The starting design is a nanobody modelled against a short-chain dehydrogenase/reductase family oxidoreductase from Acidithiobacillus caldus. All structures and binding effects described here come from computation, not experiment.

Target: MNTDFWRGKRCWLVGASSGIGAACARALADAGARVAISARDQAALDALLAELPQGTAEASSAHLAVAVDVRSDTAVASAWERVHGVWGGVDLLLYLAGNYLPARSWDLDVGRAQDILDINYLGALRAVSCVLPGFLAAGAGHIALTSSVAGLRGLPKSLYYGPSKAALTHLAEILRLDLESRGVRIQVIHPGFVATPLTAQNDFAMPHLLQPEEAAQLLLRGLERKAFEVHFPKAFTRRFHWLRCLPYSWYFPLIRRATGL

Starting nanobody: QVQLVESGGGLVQAGGTLKLSCAASGSSLRFDIRAWYRQAPGKQRELVASITKRGGTNYADSVKGRFTISKDNAENTLYLRMNSLKPEDTAVYYCKASDFDGDDATFYWGQGTQVTVSS

Here is the predicted structure of the unmutated complex.
């Protein structure tokens, strides 16, 4: 990672108590950034905070642990007020929170769909609504939204997850169009498979599975670059760009064959 | 052409100690992340331990406090010291090296070394 890029940056990580989020927090702190880590479980955040490097300069509030339930407008606003109250603002919002429940269409539960969309999509929108006024006033800021390759086109067993991540990708495109000229950087992140408690539920093959530390490095290295899309590992994710372009008559037979349907 | 070669595997009694080595050859590359994985018969390959370029370590819960990952950058060698070995640690152990170029990665794998822990 480029330490000159990250040194002194104030980063708010939403979804940072485990998996990719926790690995990002460690990597950012190691690179000299200040991190505010947020998730539902305050005890998990406190444990992670204790592990973070303290070698950043004199900043007595170098890292923050701020619990939040992203399903609540008032909780997200309150978490932001705590971060803003200590740091005066942030340079990066990295939205990593997400929930995943593999499901087939014959097991459809609309309540589950609402809950996942509320976390994966609306939670991101709530966090963006908090940071955006300050970014616009400063003419500077960086928003990174964690989508998925599963959001690029329909895949089996992503009944709730895929649509929620597709919504994030679409949101990121709109934000880029509106905010590019206002000095606010927008990136969308399309990871492949990462070994986390969420993917441990899967009963299917996960090609090119990354460990969280590898995924965090590739993600954050992608955030150092100007490209709108951050996707990794490229040996796996590159094929999804081709899949996005296929006519449906080619797409469905190909996906049935590739996934064993 | 980077090659990773594991050594130090073998048969050991429960409670014993082994030290695995993974030598990298064919390049003077400094890897960004190095790791040990294992695969028991009939199971999926799992992460055992990893170490970053700056020395940050991570361990699977099943091996915390018993296993130690380390590296020697001068010799381009990765180590795994395994103490208090249990029969469930029986597996083929693989080393992996991750080399990042910008926002892309190349992964290298060794061919593996067998560790067998007898009761």
């Amino acid at each position: 990672m480029n330490t000159d890029f990250w040194r002194g940056k104030r980063c708010w990580l939403v979804g940072a108590s485990s998996g990719i989020g926790a690995a990002c927090a460690r990597a950012l702190a190691d690179a000299g950034a200040r991190v505010a880590i947020s998730a539902r479980d305050q005890a998990a955040l406190d444990a992670l905070l204790a592990e973070l490097p303290q070698g950043t300069a004199e900043a007595s509030s170098a890292h923050l642990a701020v619990a939040v339930d992203v399903r609540s407008d008032t909780a997200v606003a309150s978490a932001w007020e705590r971060v803003h109250g200590v740091w005066g603002g942030v340079d990066l919002l990295l939205y990593l929170a997400g929930n995943y429940l593999p499901a087939r269409s014959w097991d459809l539960d609309v309540g589950r769909a609402q809950d996942i969309l509320d976390i994966n999509y609306l939670g991101a929108l709530r966090a963006v609504s908090c940071v955006l006024p300050g970014f616009l006033a400063a003419g500077a800021g960086h928003i990174a939204l964690t989508s998925s390759v599963a959001g690029l086109r329909g895949l089996p067993k992503s009944l709730y997850y895929g649509p929620s991540k597709a919504a994030l990708t679409h949101l990121a495109e709109i934000l880029r169009l509106d905010l590019e000229s206002r000095g606010v950087r927008i990136q969308v992140i399309h990871p492949g498979f990462v070994a986390t408690p969420l993917t441990a539920q899967n009963d299917f093959a996960m090609p090119h599975l990354l460990q969280p530390e590898e995924a965090a490095q590739l993600l954050l290295r992608g955030l150092e670059r100007k490209a709108f899309e951050v996707h990794f590992p490229k040996a796996f994710t590159r094929r999804f760009h081709w899949l996005r372009c296929l006519p449906y008559s080619w797409y469905f037979p190909l996906i049935r064959r590739a996934t064993g349907l | 052409q980077v090659q990773l070669v594991e050594s130090g595997g073998g048969l050991v009694q429960a409670g014993g100690t082994l030290k695995l080595s993974c030598a990298a050859s064919g390049s003077s590359l400094r890897f960004d992340i190095r790791a040990w994985y294992r695969q028991a018969p009939g199971k999926q390959r799992e992460l055992v331990a990893s170490i970053t370029k700056r020395g940050g370590t991570n361990y699977a819960d099943s091996v915390k406090g018993r296993f130690t990952i380390s590296k020697d950058n001068a010799e381009n060698t990765l180590y795994l010291r395994m103490n208090s070995l249990k029969p469930e640690d029986t597996a083929v152990y693989y080393c992996k090296a991750s080399d990042f170029d910008g926002d892309d990665a190349t992964f290298y794998w060794g061919q593996g070394t067998q560790v067998t822990v007898s009761s």

Residues are numbered sequentially along each chain, without an antibody numbering scheme. The nanobody sits mainly on the target helix bearing E213, E214, Q217, L218 and R221. From CDR3, F100 lies across the last four of these, while K96 forms a salt bridge and S98 a hydrogen bond with E214. Further along that loop, D103 pairs with target R225 and K234, and D104, A105 and F107 rest against K234, L218 and L210, respectively.

In CDR1, D32 pairs with target R221, and I33 contacts E213 and E214. N58 of CDR2 hydrogen-bonds to E213, and framework L47 leans on Q211.

## Mutant 1

R54M+G102E+F107E is expected to be a much weaker binder than the starting design. It has no reliable pose, so its contacts are unknown. Originally, R54 only grazes target T3 and D30, and G102 grazes R221. Replacing F107 puts a charge where a ring met target L210, a plausible cost, but the three mutations cannot be separated.

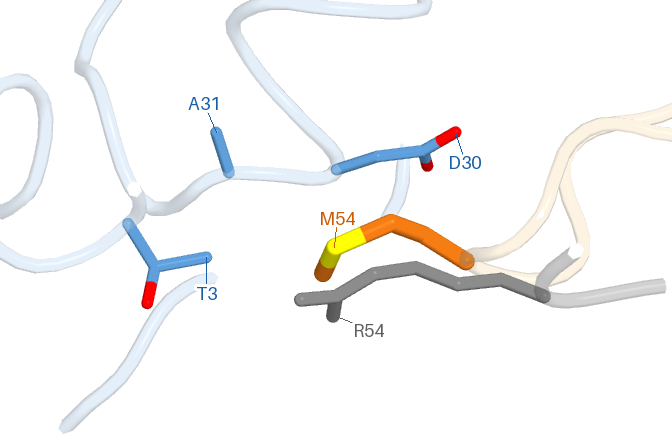
R54M near target T3, D30 and A31, with the old side chain gray, the new one orange and target residues blue. Here and below, any dashes link polar atoms that lie close in one sampled model; the text counts only contacts that most of the models share.

## Mutant 2

F100M leaves predicted binding about the same. Methionine reaches the same target residues as the ring did: E214, Q217, L218 and R221. Binder I33 gains contact with Q217 and F107 with E214, without evident benefit. A flexible nonpolar chain apparently serves as well as an aromatic one here, and the starting design is retained.

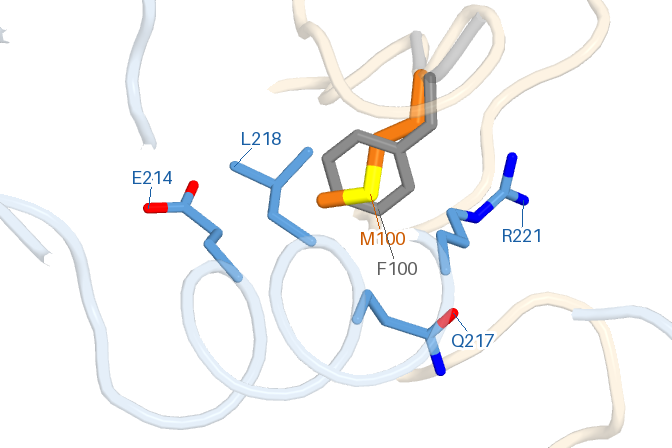
F100M beside target E214, Q217, L218 and R221.

## Mutant 3

D32N+N58T+D103E underperforms the starting design in silico. Neutral N32 loses the salt bridge to target R221. T58 keeps the hydrogen bond to E213 with less packing, and E103 keeps both salt bridges while shifting its packing from R221 to G222. The lost charge pair is a likely cause, though it is not tested alone.

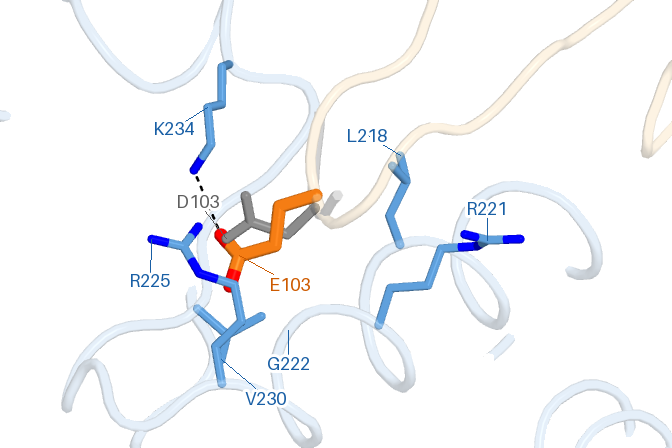
D103E among target L218, R221, G222, R225, V230 and K234.

## Mutant 4

N58H+D104E is neither superior nor inferior by the score, and is not kept. H58 still touches target E213 but loses the hydrogen bond, E104 rests on K234 as the aspartate did, and F107 picks up E214. Either both mutations matter little or their effects cancel.

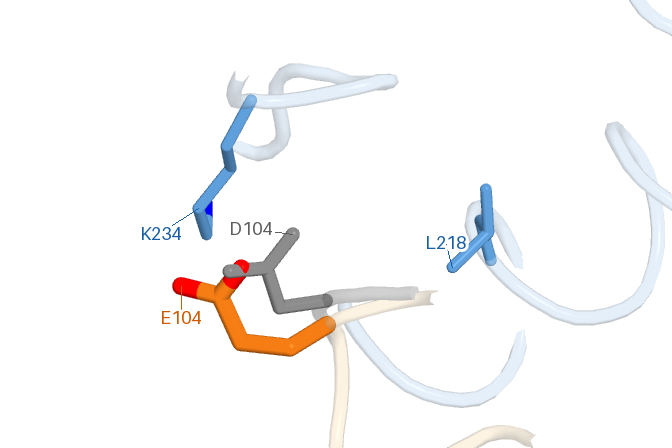
D104E next to target L218 and K234.

## Mutant 5

N58Y+G102S+F107N is predicted to destabilize the complex severely. The model cannot place this nanobody with confidence. As in mutant 1, the CDR3 glycine is replaced and the ring facing target L210 gives way to a polar side chain. Either change could be responsible, as could the bulky tyrosine replacing a hydrogen-bond partner of E213.

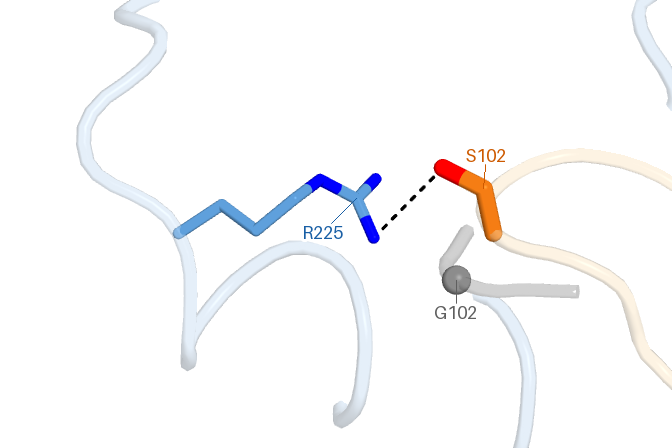
G102S near target R225.

## Mutant 6

S50A+F100L+D103S is a far poorer predicted binder than the starting design. S103 touches target K234 and makes a backbone hydrogen bond with it, but the salt bridges to R225 and K234 are gone. L100 keeps Q217 and L218 and hydrogen-bonds to R221 through its backbone, yet no longer covers E214, which F107 now touches.

A50 gives up the serine's faint contacts, and A105 leaves target L218. Removing an acid from between two basic residues probably hurts, although the mutations may share the blame.

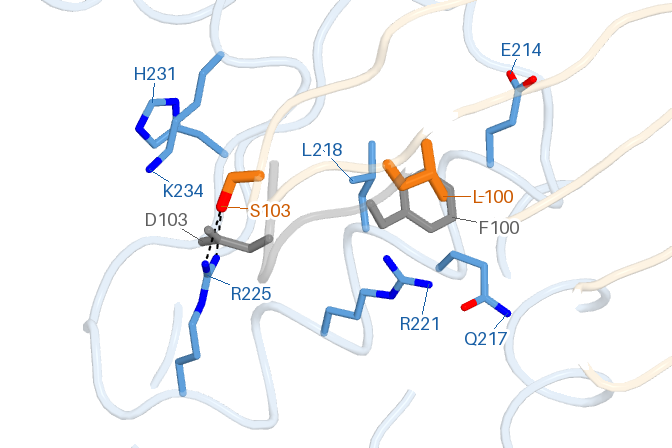
D103S and F100L with target E214, Q217, L218, R221, R225, H231 and K234.

## Mutant 7

With D104P alone, the nanobody is expected to bind far more weakly. No dependable pose emerges. The aspartate only rested against target K234, and glutamate seems tolerated in mutant 4. Proline removes both the negative charge and the backbone NH while restricting the chain, so it may disrupt the shape of CDR3.

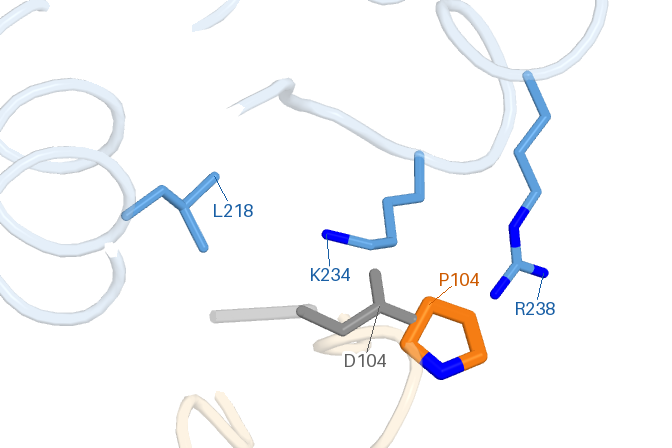
D104P near target L218, K234 and R238.

## Mutant 8

D103Y is greatly inferior by the score. Its placement on the target is uncertain. This single mutation replaces the carboxylate that bridged target R225 and K234 with a large neutral ring. Together with mutant 6, it suggests that the site needs negative charge, though bulk may add to the penalty.

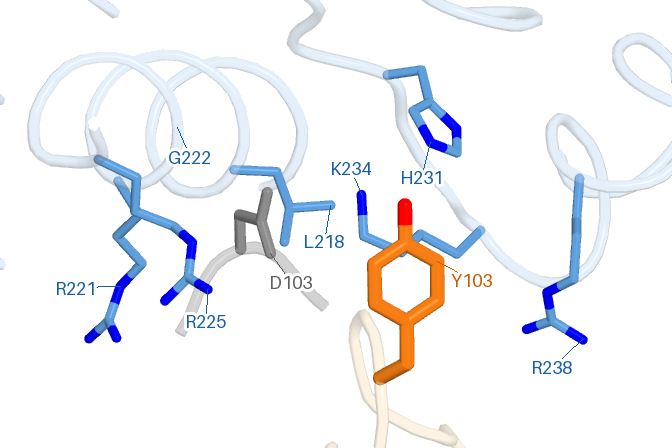
D103Y, laid onto the earlier design's pose, with target L218, R221, G222, R225, H231, K234 and R238.

## Mutant 9

F100I+D103Y underperforms the starting design by a wide margin in silico. Again there is no trustworthy pose. D103Y does this by itself, so little can be learned about how branched isoleucine would fit the helix surface that F100 covers.

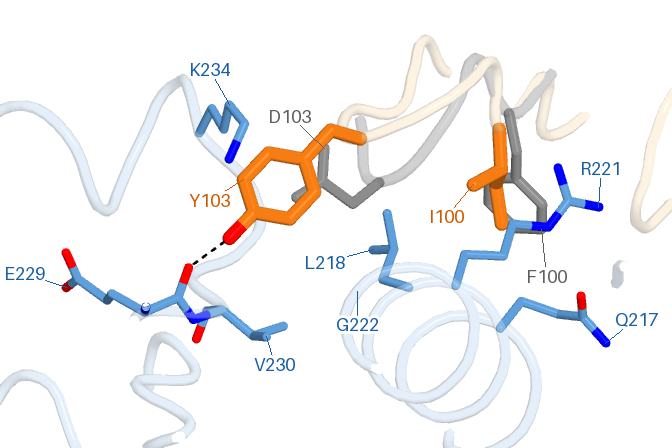
D103Y and F100I with target Q217, L218, R221, G222, E229, V230 and K234.

## Mutant 10

G56R+N58T is predicted to stabilize the complex. G56 had no lasting contact, whereas R56 reaches another target helix, forming a salt bridge with D30 and lying against R26 despite their like charges. T58 preserves the hydrogen bond to E213, and F107 gains contact with E214.

The added reach of CDR2 is the likelier source of the gain, but neither mutation is isolated. Both are carried forward in what is now the best design so far.

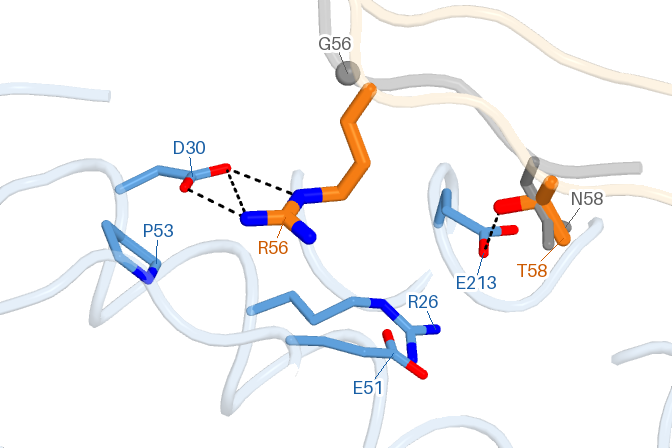
G56R and N58T with target R26, D30, E51, P53 and E213.

## Mutant 11

S50N+F100W+G102W is expected to be a much weaker binder than mutant 10. No convincing complex is modelled. In the parent, S50 hydrogen-bonds to target Q211, F100 lies on the helix, and the G102 backbone hydrogen-bonds to R221. Two tryptophans so close together may crowd this part of the interface.

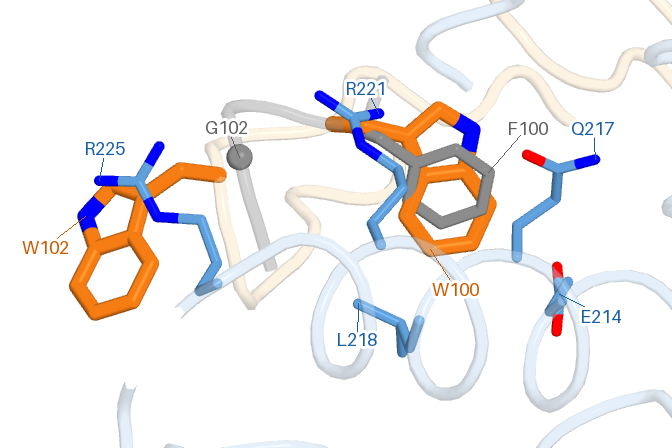
F100W and G102W with target E214, Q217, L218, R221 and R225.

## Mutant 12

D32E+F100M+D104E outperforms mutant 10 in silico. Each acid is lengthened by one methylene: E32 keeps the salt bridge to target R221 and adds contact with Q217, while E104 stays on K234 and now pairs with R238. M100 preserves the phenylalanine's contacts. At target Q211, binder Y37 gains contact and S50 loses its hydrogen bond.

The longer acids may explain the gain, since F100M alone was neutral earlier. However, D104E brought neither the R238 pair nor a net benefit in mutant 4, so context may matter. All three mutations join the best design so far.

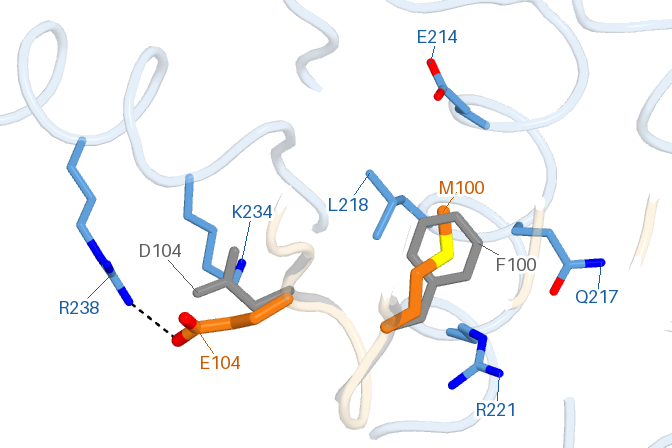
F100M and D104E with target E214, Q217, L218, R221, K234 and R238.

## Mutant 13

S50L yields a better predicted binder than mutant 12. Where serine only brushed target Q211 and E213, leucine sits against both, although Y37 loses its packing on Q211. The larger nonpolar side chain probably fills space along the aliphatic parts of these polar residues. The gain belongs to this one mutation, which is kept.

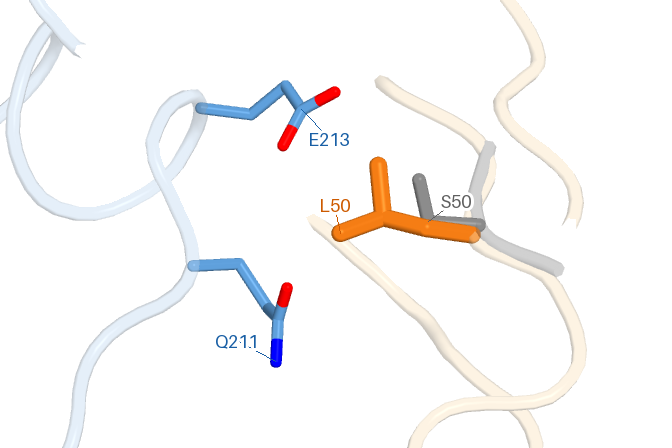
S50L beside target Q211 and E213.

## Mutant 14

Compared with mutant 13, E32D+G102F is predicted to destabilize the complex. D32 still pairs with target R221 but no longer reaches Q217. F102 only skims R221 and R225, and the glycine's backbone hydrogen bond to R221 disappears. New contacts from T52 to E213 and from the M100 backbone to R221 evidently do not compensate. Either mutation could account for the decline.

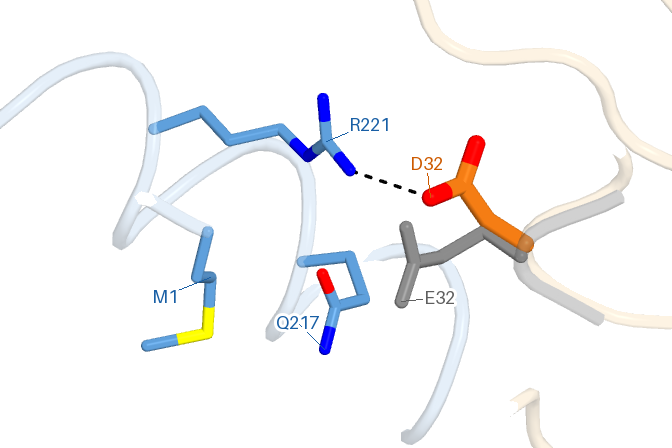
E32D near target M1, Q217 and R221.

## Mutant 15

R56E+M100Y+G102E is far inferior to mutant 13 by the score. E56 places a negative charge beside target D30, losing the arginine's salt bridge and its hydrogen bond to the E51 backbone. Y100 loses contact with E214, and binder E32 with Q217.

E102 trades the backbone hydrogen bond to R221 for a salt bridge with R225, and R54 now pairs with D30. The new charge pairs apparently cannot offset the combined losses.

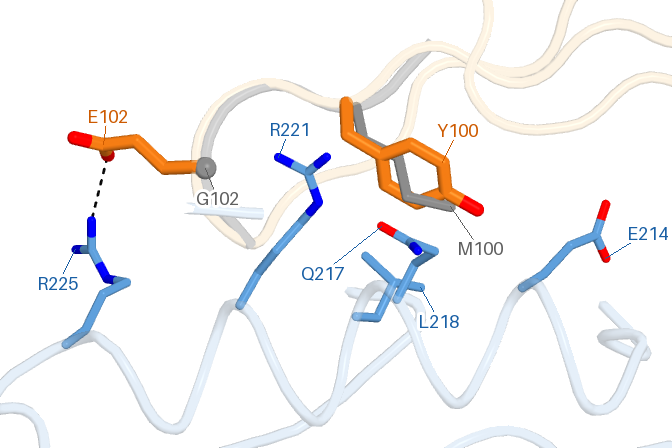
M100Y and G102E with target E214, Q217, L218, R221 and R225.

## Mutant 16

D101E makes no appreciable difference to predicted binding. Neither acid holds a persistent contact with the target, which fits the lack of effect. The mutation is not kept.

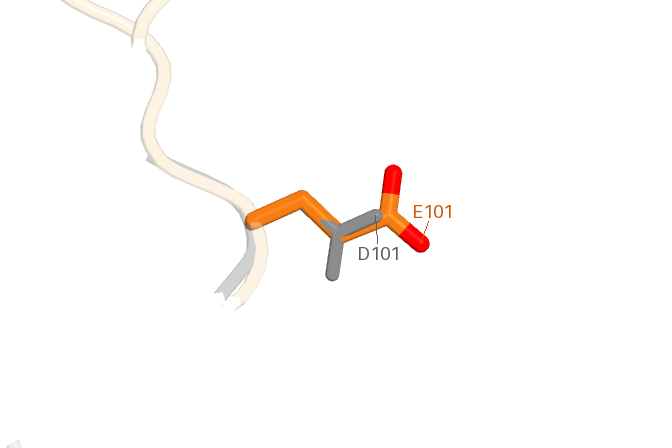
D101E, with no target residue close enough to be drawn.

## Final design and target preferences

The best design overall is mutant 13, which carries D32E+S50L+G56R+N58T+F100M+D104E. It has a confidently modelled interface and is expected to be a much stronger binder than the starting design.

Final nanobody: QVQLVESGGGLVQAGGTLKLSCAASGSSLRFEIRAWYRQAPGKQRELVALITKRGRTTYADSVKGRFTISKDNAENTLYLRMNSLKPEDTAVYYCKASDMDGDEATFYWGQGTQVTVSS

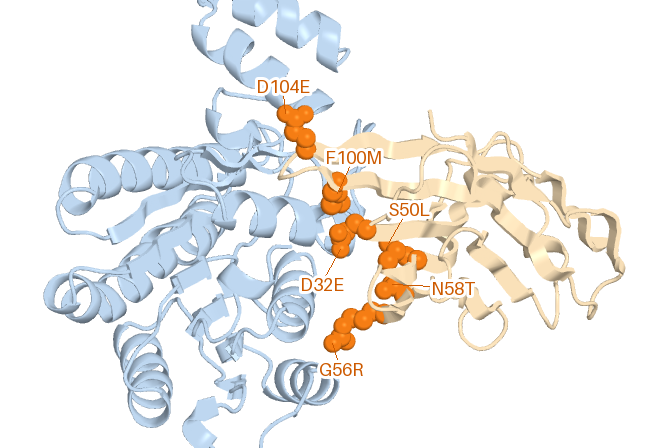
The final complex, with the target pale blue, the binder pale orange and side chains that differ from the start as orange spheres.

The predictions favor acids facing the target's basic patch: E32 at R221, D103 between R225 and K234, and E104 at R238. Basic residues suit its acidic sites, with R56 at D30 and K96 at E214. Nonpolar side chains fit between them: methionine or phenylalanine at binder position 100 across the central helix, leucine at 50 against Q211 and E213, and F107 on L210. Threonine or asparagine at 58 supplies a hydrogen bond to E213. K96, S98 and I33 also contact the helix but are never varied.

The predictions argue most clearly against tyrosine at binder position 103 and proline at 104. Removing the charge at 32, reversing it at 56, making 107 polar and replacing G102 all accompany poorer predicted binding, but only in combination with other mutations, so these cautions are less certain.